Designing a minibinder against a bacterial TetR family transcriptional regulator

The target is a bacterial TetR family transcriptional regulator, with this sequence: MTDKPYHHGNLRTELIEAGIDILNTEGLKGFSLRKVAAKCGVSHTAPYSHFRDIDALIMAMSEHVTNQFVESLSLFETGKANEEDAVLIIGKAYINFFKEHPPYFQFLFYHSGININLDKEDSQDYPPFAIFQKTAFDMFEKKGYKRESFPERLASLWSVVHGIVALLTNPNIKYSGDWQKVFQNIIK

The binder starts as: NMTPEELRELIRIVELMMKMVAQQMRQVSESRDPASGPQYKTYYLMYAGLVRARRRLRRRLREKE

Backbone model:
Amino acid sequence: MTDKPYHHGNLRTELIEAGIDILNTEGLKGFSLRKVAAKCGVSHTAPYSHFRDIDALIMAMSEHVTNQFVESLSLFETGKANEEDAVLIIGKAYINFFKEHPPYFQFLFYHSGININLDKEDSQDYPPFAIFQKTAFDMFEKKGYKRESFPERLASLWSVVHGIVALLTNPNIKYSGDWQKVFQNIIK
Amino acid sequence: NMTPEELRELIRIVELMMKMVAQQMRQVSESRDPASGPQYKTYYLMYAGLVRARRRLRRRLREKE
């Protein structure tokens, strides 16, 4: 009986995912293309056909996670919900993304260097937060809230969503309930 | 309509979130990364947001008792 052939048709993505896991586990000092190759079961030279150096891999890791995050949020946004439902829907999408990809939370917020500005009305450079901010601000406008209160209200909403994701991705936290219902019940 | 016990459970969950954010603030404050200043401010504002969420839940609990 022969072994199943290894499928290497998407090695670039496998290297990216392995890179995220290794960076989360060992930090930057322990991170190397050689370790990523070993985790993928390929030669130590194979990654260089995809990534010029370690910085190129880290950039691709950031891009890979960010693009999936945007896609996840954008799918729910196109549902044509009213503004209140839209905030609930996008918050639930945020939670679901990291429920499906727990290592992505640690990578994004502990290792990737993203900076999210919660104390201003201005547009955010980080696209997933820009989507969340726009959705929240559209609701605040419809509710007739004063514009000077928008940053504080956004910070409160985002803090609940982010806090839930921090708990659900922490292996030391046990909770048998539904985190999406927790979100809904806190913000009502 | 939530029960007092359900509201108490949500308050406990928000308090766990506050502990996690406080831990993140400590880790960032110990970092020598130039980006640590803006990260700390973000976590500080996040903590303040959770304090406000807890305050709203406590008010709702008082209204039922």

Every structure and outcome here is a computed prediction, and none comes from an assay.

1. The binder's Leu10 rests on the target's Val182, Asn185 and Ile186, while Leu16 meets target Leu167 and Leu57 grazes Ile186. How do Leu10 to Met, Leu16 to Arg and Leu57 to Phe change binding? They erode predicted binding, so the starting design remains the running best. Met10 and Arg16 keep the old partners, and Phe57 settles against Ile186. Placing charged arginine against a leucine may be costly, though no substitution is tested alone.

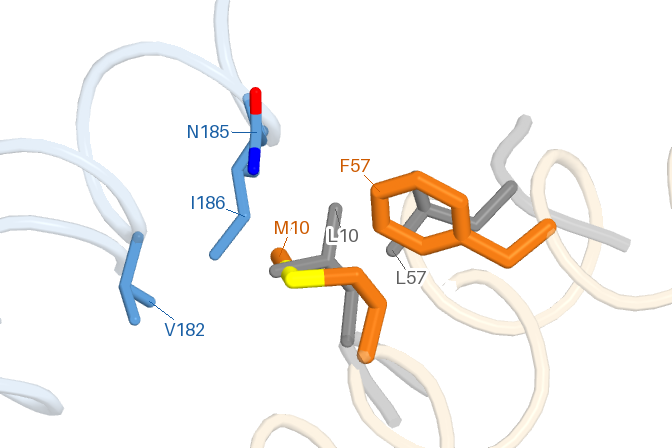
Leu10 to Met and Leu57 to Phe near target Val182, Asn185 and Ile186, with old side chains gray, new ones orange and target residues blue. Here and below, any dashes link polar atoms that lie close in one sampled model; the text counts only contacts that most of the models share.

2. Met17, in the binder's first helix, lies against the target's Gly163, Ile164 and Leu167. In its second helix, Gly49 skims target Ser156 and Ser159, and Leu57 skims Ile186. Would a variant with Met17 to Leu, Gly49 to Ala and Leu57 to Phe beat the running best? Probably not; it is predicted to fall far short. The binder shifts, Leu17 moves to target Trp179, and Ala49 and Phe57 press on Ser156 and Ile186. Branching or added bulk may disturb a close fit.

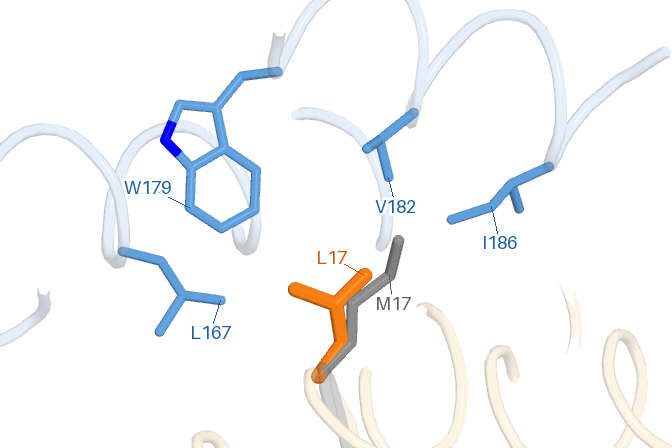
Met17 to Leu, with the old binder laid onto the new pose, near target Leu167, Trp179, Val182 and Ile186.

3. The binder's Met2 touches target Asn185, Ile13 sits on Tyr175 and Val182, and Lys41 lies against Asp119 in a salt bridge. What follows from Met2 to Tyr, Ile13 to Met and Lys41 to Arg? Predicted binding becomes weaker. All keep their partners, and Tyr2 adds a hydrogen bond, but binder Leu10 leaves target Ile186. The contacts do not single out a cause.

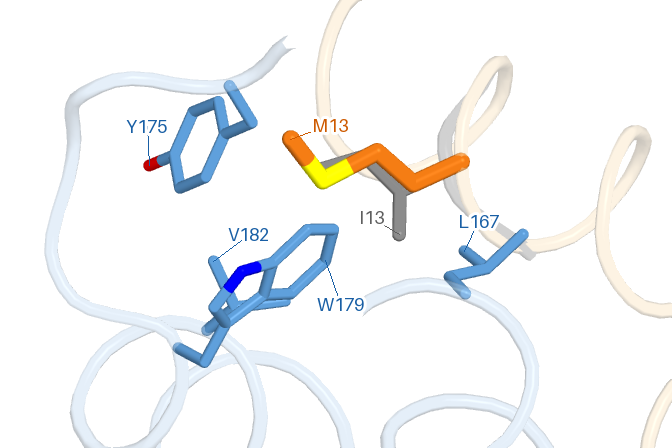
Ile13 to Met near target Leu167, Tyr175, Trp179 and Val182.

4. Met20, in the binder's first helix, only brushes the target's Ala166, Leu167 and Asn170. Does Met20 to Glu tighten or loosen the modelled complex? It tightens it, and this variant becomes the running best. Glu20 lies against Leu167 and hydrogen-bonds to Asn170. Glutamate probably suits this mixed surface, offering a carbon stem to the leucine and a polar tip to the asparagine.

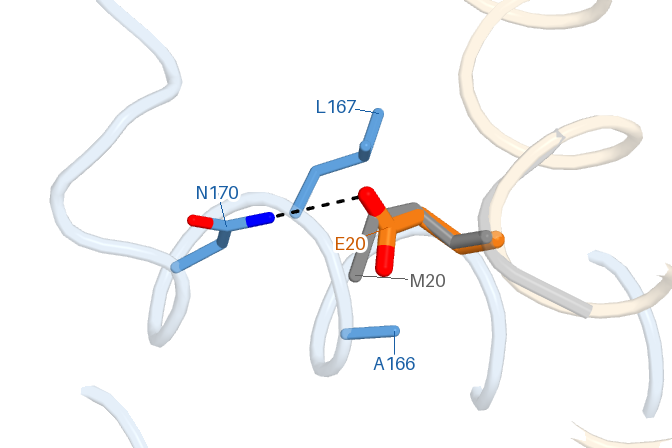
Met20 to Glu near target Ala166, Leu167 and Asn170.

5. Along the binder's second helix, Pro38 grazes target Asn115, Met46 contacts Leu118, Ser159 and His162, and Ala53 just reaches Val160 and Ile186. Do Pro38 to Gln, Met46 to Val and Ala53 to Val leave binding unchanged? No, predicted binding goes up, and all three join Glu20 in the running best. Gln38 hydrogen-bonds to the backbone of target Ile116, Val46 keeps only Ser159, and Val53 packs against Val160. A new polar anchor and better hydrophobic filling are both plausible reasons, but the credit cannot be divided.

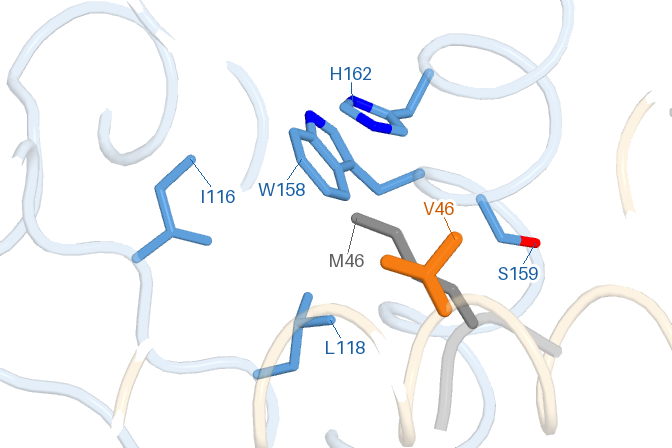
Met46 to Val near target Ile116, Leu118, Trp158, Ser159 and His162.

6. Pro34, in a binder loop, has no lasting contact with the target. Is Pro34 to Arg predicted to improve on the running best? No, they are roughly equal, and proline stays. Arginine finds no partner either, which probably explains the indifference.

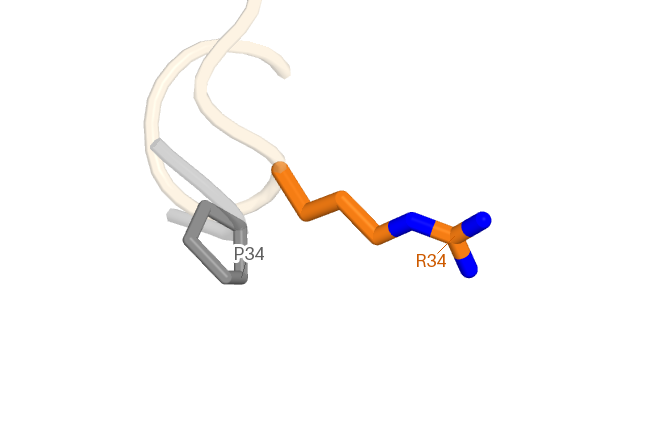
Pro34 to Arg, with no target residue close enough to be drawn.

7. The binder's Val21 brushes target His162, Gln38 bonds to the Ile116 backbone, and Val53 rests on Val160. How do Val21 to Ala, Gln38 to Glu and Val53 to Ala change binding? They erode it in the model. Ala21 loses touch, Glu38 only grazes target Asn115, and Ala53 barely reaches Ser156 and Val160. The alanines likely leave space unfilled, and glutamate lacks glutamine's hydrogen-bond donor.

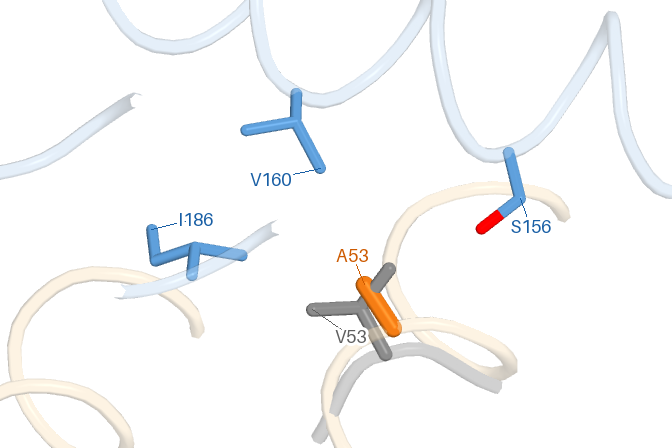
Val53 to Ala near target Ser156, Val160 and Ile186.

8. Met2, at the binder's tip, leans on target Asn185. If built, would the Met2 to Leu variant beat the running best? Probably not; they are predicted to be even, so methionine stays. Leucine makes the same contact, and one greasy side chain seems to serve as well as the other.

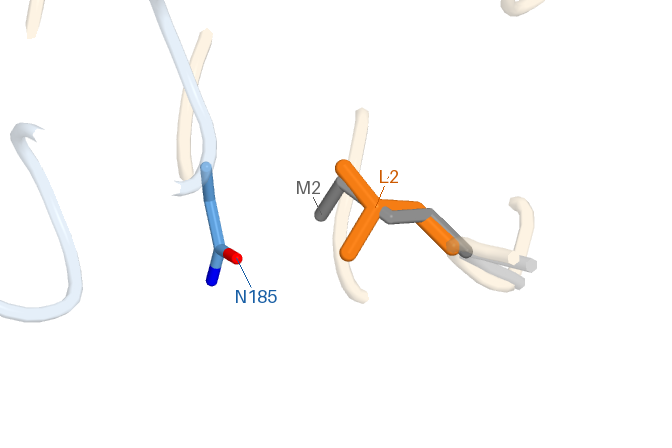
Met2 to Leu beside target Asn185.

9. The binder's Met17 covers target Gly163, Ile164 and Leu167, Pro34 is free, and Lys41 pairs with Asp119. What consequence do Met17 to Ala, Pro34 to Arg and Lys41 to Arg have? Essentially none; predicted binding holds level, and none is kept. Ala17 still meets Gly163 and Leu167, Arg34 stays free, and Arg41 preserves the salt bridge. Methionine's full length appears dispensable.

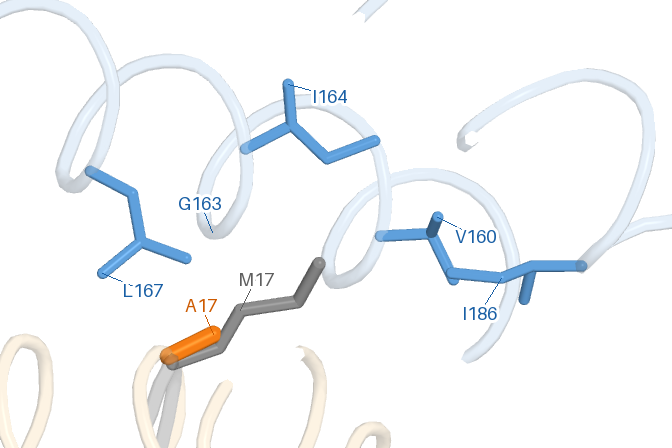
Met17 to Ala near target Gly163, Ile164 and Leu167.

10. The binder's Lys41 forms a salt bridge with target Asp119. Does Lys41 to Tyr tighten or loosen the modelled complex? Neither, and lysine stays. Tyrosine lies against Asp119 and hydrogen-bonds to it, apparently making up for the charge pair. Binder Gln38 also loses its backbone bond, suggesting that this bond is not essential.

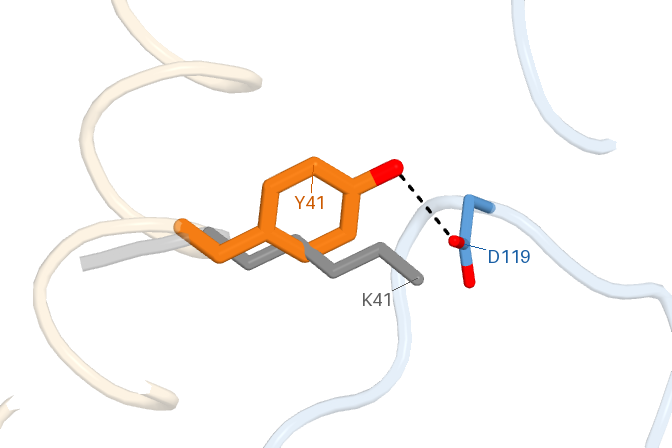
Lys41 to Tyr beside target Asp119.

11. Val21, in the binder's first helix, makes only glancing contact with target His162. Does Val21 to Ser leave binding unchanged? No, predicted binding goes down. Serine makes no steady contact. Binder Gln24 loses its hydrogen bond to His162 and Lys41 its salt bridge, while Gln39 and Tyr43 gain contact with target Tyr110. Both losses also accompanied alanine in trial 7, so valine's bulk may keep its neighbours in position.

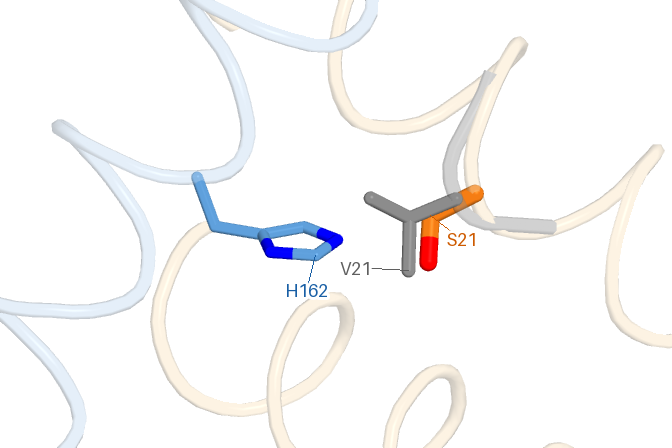
Val21 to Ser beside target His162.

12. The binder's Glu9 skims target Tyr175, Leu16 sits on Leu167, and Gln39 skims Gly113. Are Glu9 to Val, Leu16 to Tyr and Gln39 to Glu predicted to be an improvement? No, they are a large step backward. The binder cannot be placed reliably, so there are no new contacts to read. Tyrosine may crowd Leu167, but that is a guess.

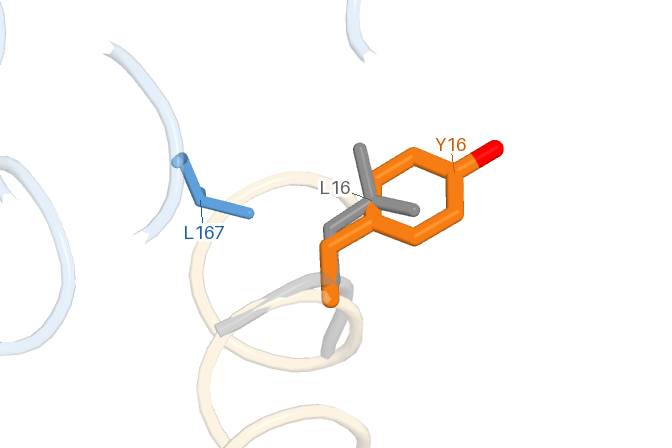
Leu16 to Tyr beside target Leu167.

13. The binder's Thr42 touches target Ile116 and hydrogen-bonds to its backbone, while Val46 and Leu50 rest on Ser159. How do Thr42 to Trp, Val46 to Ile and Leu50 to Tyr change binding? They erode predicted binding severely. Trp42 reaches target Phe109, Ile116 and Trp158, Ile46 adds Trp158 and His162, and Tyr50 bonds to the backbone at Ser159 and Gly163. Yet Thr42's hydrogen bond disappears, along with the polar links of binder Gln24, Gln38 and Lys41. The extra bulk probably pushes these partners apart.

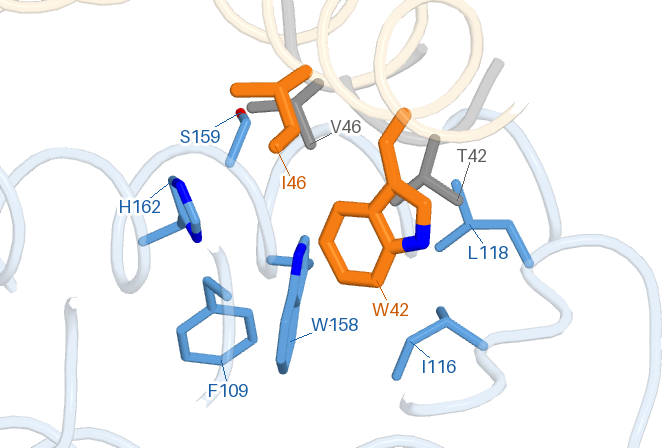
Thr42 to Trp and Val46 to Ile near target Phe109, Ile116, Trp158, Ser159 and His162.

14. Arg56, in the binder's second helix, hydrogen-bonds to the backbone of target Ile186. Would the Arg56 to Glu variant beat the running best? Probably not; the model has them even, and arginine stays. Glutamate makes no stable contact, so the original bond seems to contribute little.

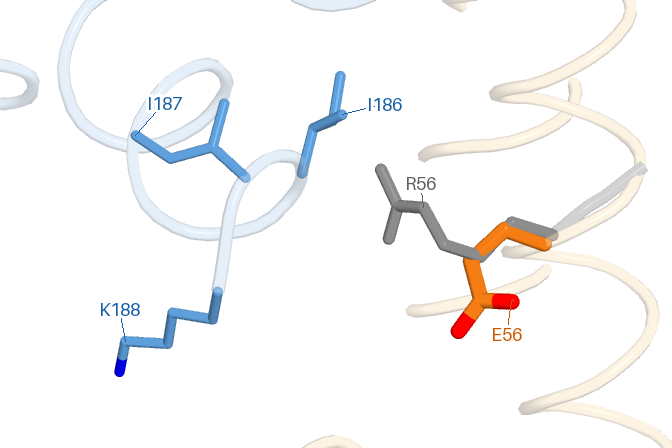
Arg56 to Glu near target Ile186, Ile187 and Lys188.

15. The binder's Glu20 engages target Leu167 and Asn170, Gln38 bonds to the Ile116 backbone, and Leu50 touches Ser159. What follows from Glu20 to Lys, Gln38 to Val and Leu50 to Met? Predicted binding becomes weaker. Met50 keeps Ser159, but Lys20 and Val38 make only fleeting contacts, without the hydrogen bonds. Given trial 4, losing glutamate is a likely contributor.

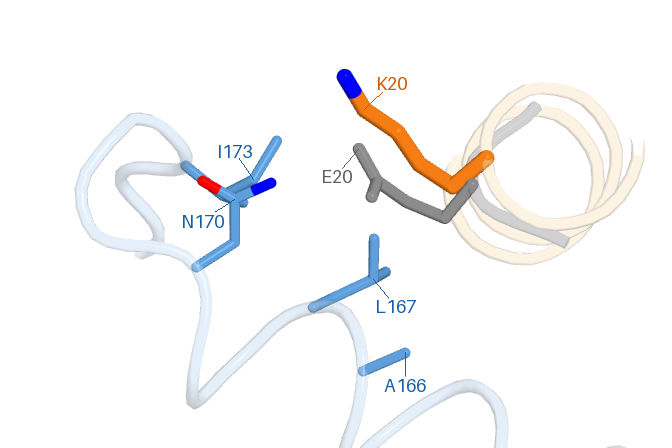
Glu20 to Lys near target Ala166, Leu167, Asn170 and Ile173.

16. The binder's Met2 lies against target Asn185. Does Met2 to Ser tighten or loosen the modelled complex? Neither, so it is not adopted. Serine gives up the contact, while binder Arg60 gains a hydrogen bond to the Asn185 backbone. As with leucine, this loop position seems to matter little.

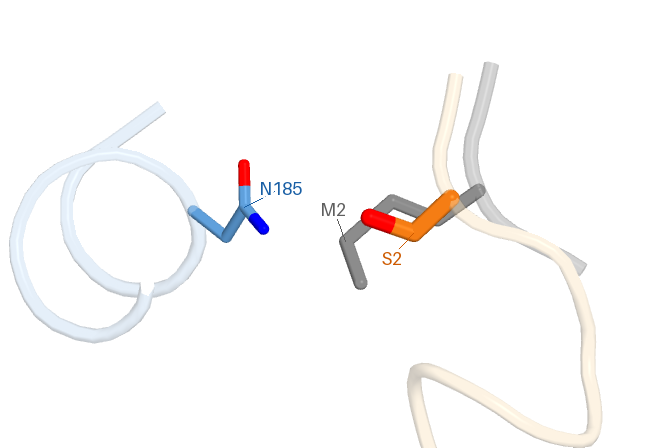
Met2 to Ser beside target Asn185.

17. The binder's Val14 grazes target Ile186, Glu20 holds Leu167 and Asn170, and Arg56 bonds to the Ile186 backbone. Do Val14 to Lys, Glu20 to Phe and Arg56 to Ser leave binding unchanged? No, predicted binding drops sharply, and no trustworthy arrangement emerges. Since position 56 tolerated glutamate, suspicion falls on lysine's charge beside an isoleucine and on phenylalanine, which cannot supply Glu20's hydrogen bond.

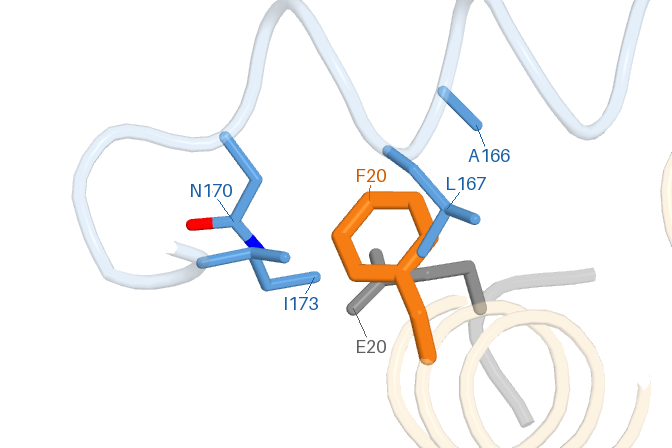
Glu20 to Phe near target Ala166, Leu167, Asn170 and Ile173.

18. The binder's Met17 contacts target Gly163, Ile164 and Leu167, Pro34 touches nothing steadily, and Gln39 brushes Gly113. Are Met17 to Ala, Pro34 to Arg and Gln39 to Arg predicted to be an improvement? No, the result is roughly equal, and none is kept. Ala17 again retains Gly163 and Leu167, probably enough for this patch. Arg34 stays free, and Arg39 merely skims target Phe109 and Tyr110.

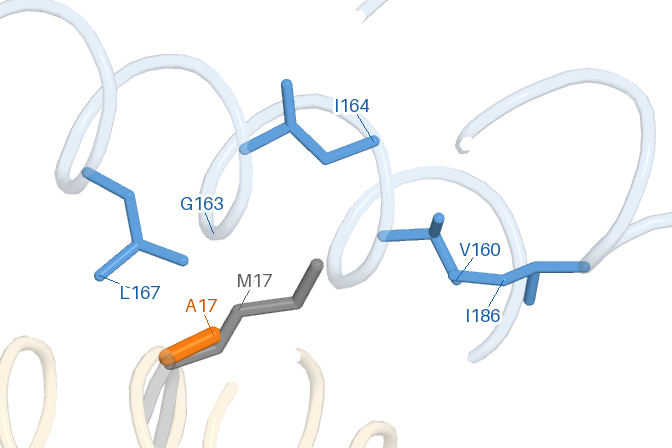
Met17 to Ala near target Val160, Gly163, Ile164 and Leu167.

The best design overall comes from trial 5 and carries Met20 to Glu, Pro38 to Gln, Met46 to Val and Ala53 to Val. It is predicted to bind better than the start, with a confidently modelled interface: NMTPEELRELIRIVELMMKEVAQQMRQVSESRDPASGQQYKTYYLVYAGLVRVRRRLRRRLREKE

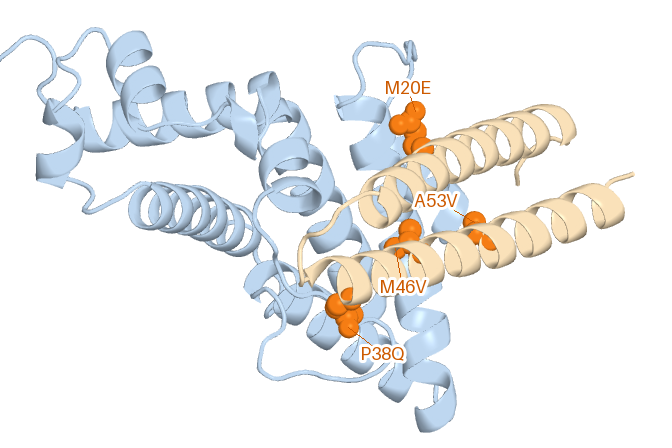
The whole final complex, with the target pale blue, the binder pale orange and the side chains that differ from the start as orange spheres.

The predictions favor hydrophobic side chains at binder positions 10, 13, 16 and 17, facing the target's Leu167, Tyr175, Val182 and Ile186, with alanine apparently sufficient at 17. The clearest evidence supports glutamate at 20, bonded to target Asn170, and valine at 21, near His162. In the second helix, they favor moderate hydrophobic residues at 46, 50 and 53 against target Ser159 and Val160, with Gln38 and Thr42 bonding to the Ile116 backbone. Position 41 can meet target Asp119 through either a charge pair or a hydrogen bond. Binder Arg52 also engages target Glu152 and Ser156, though it is never varied, while positions 2, 34 and 56 look permissive.

The predictions argue against shrinking Val21. Less certainly, because these substitutions come in groups, they discourage replacing Glu20, putting charges at 14 or 16, and placing large aromatic rings at 16, 42, 50 or 57.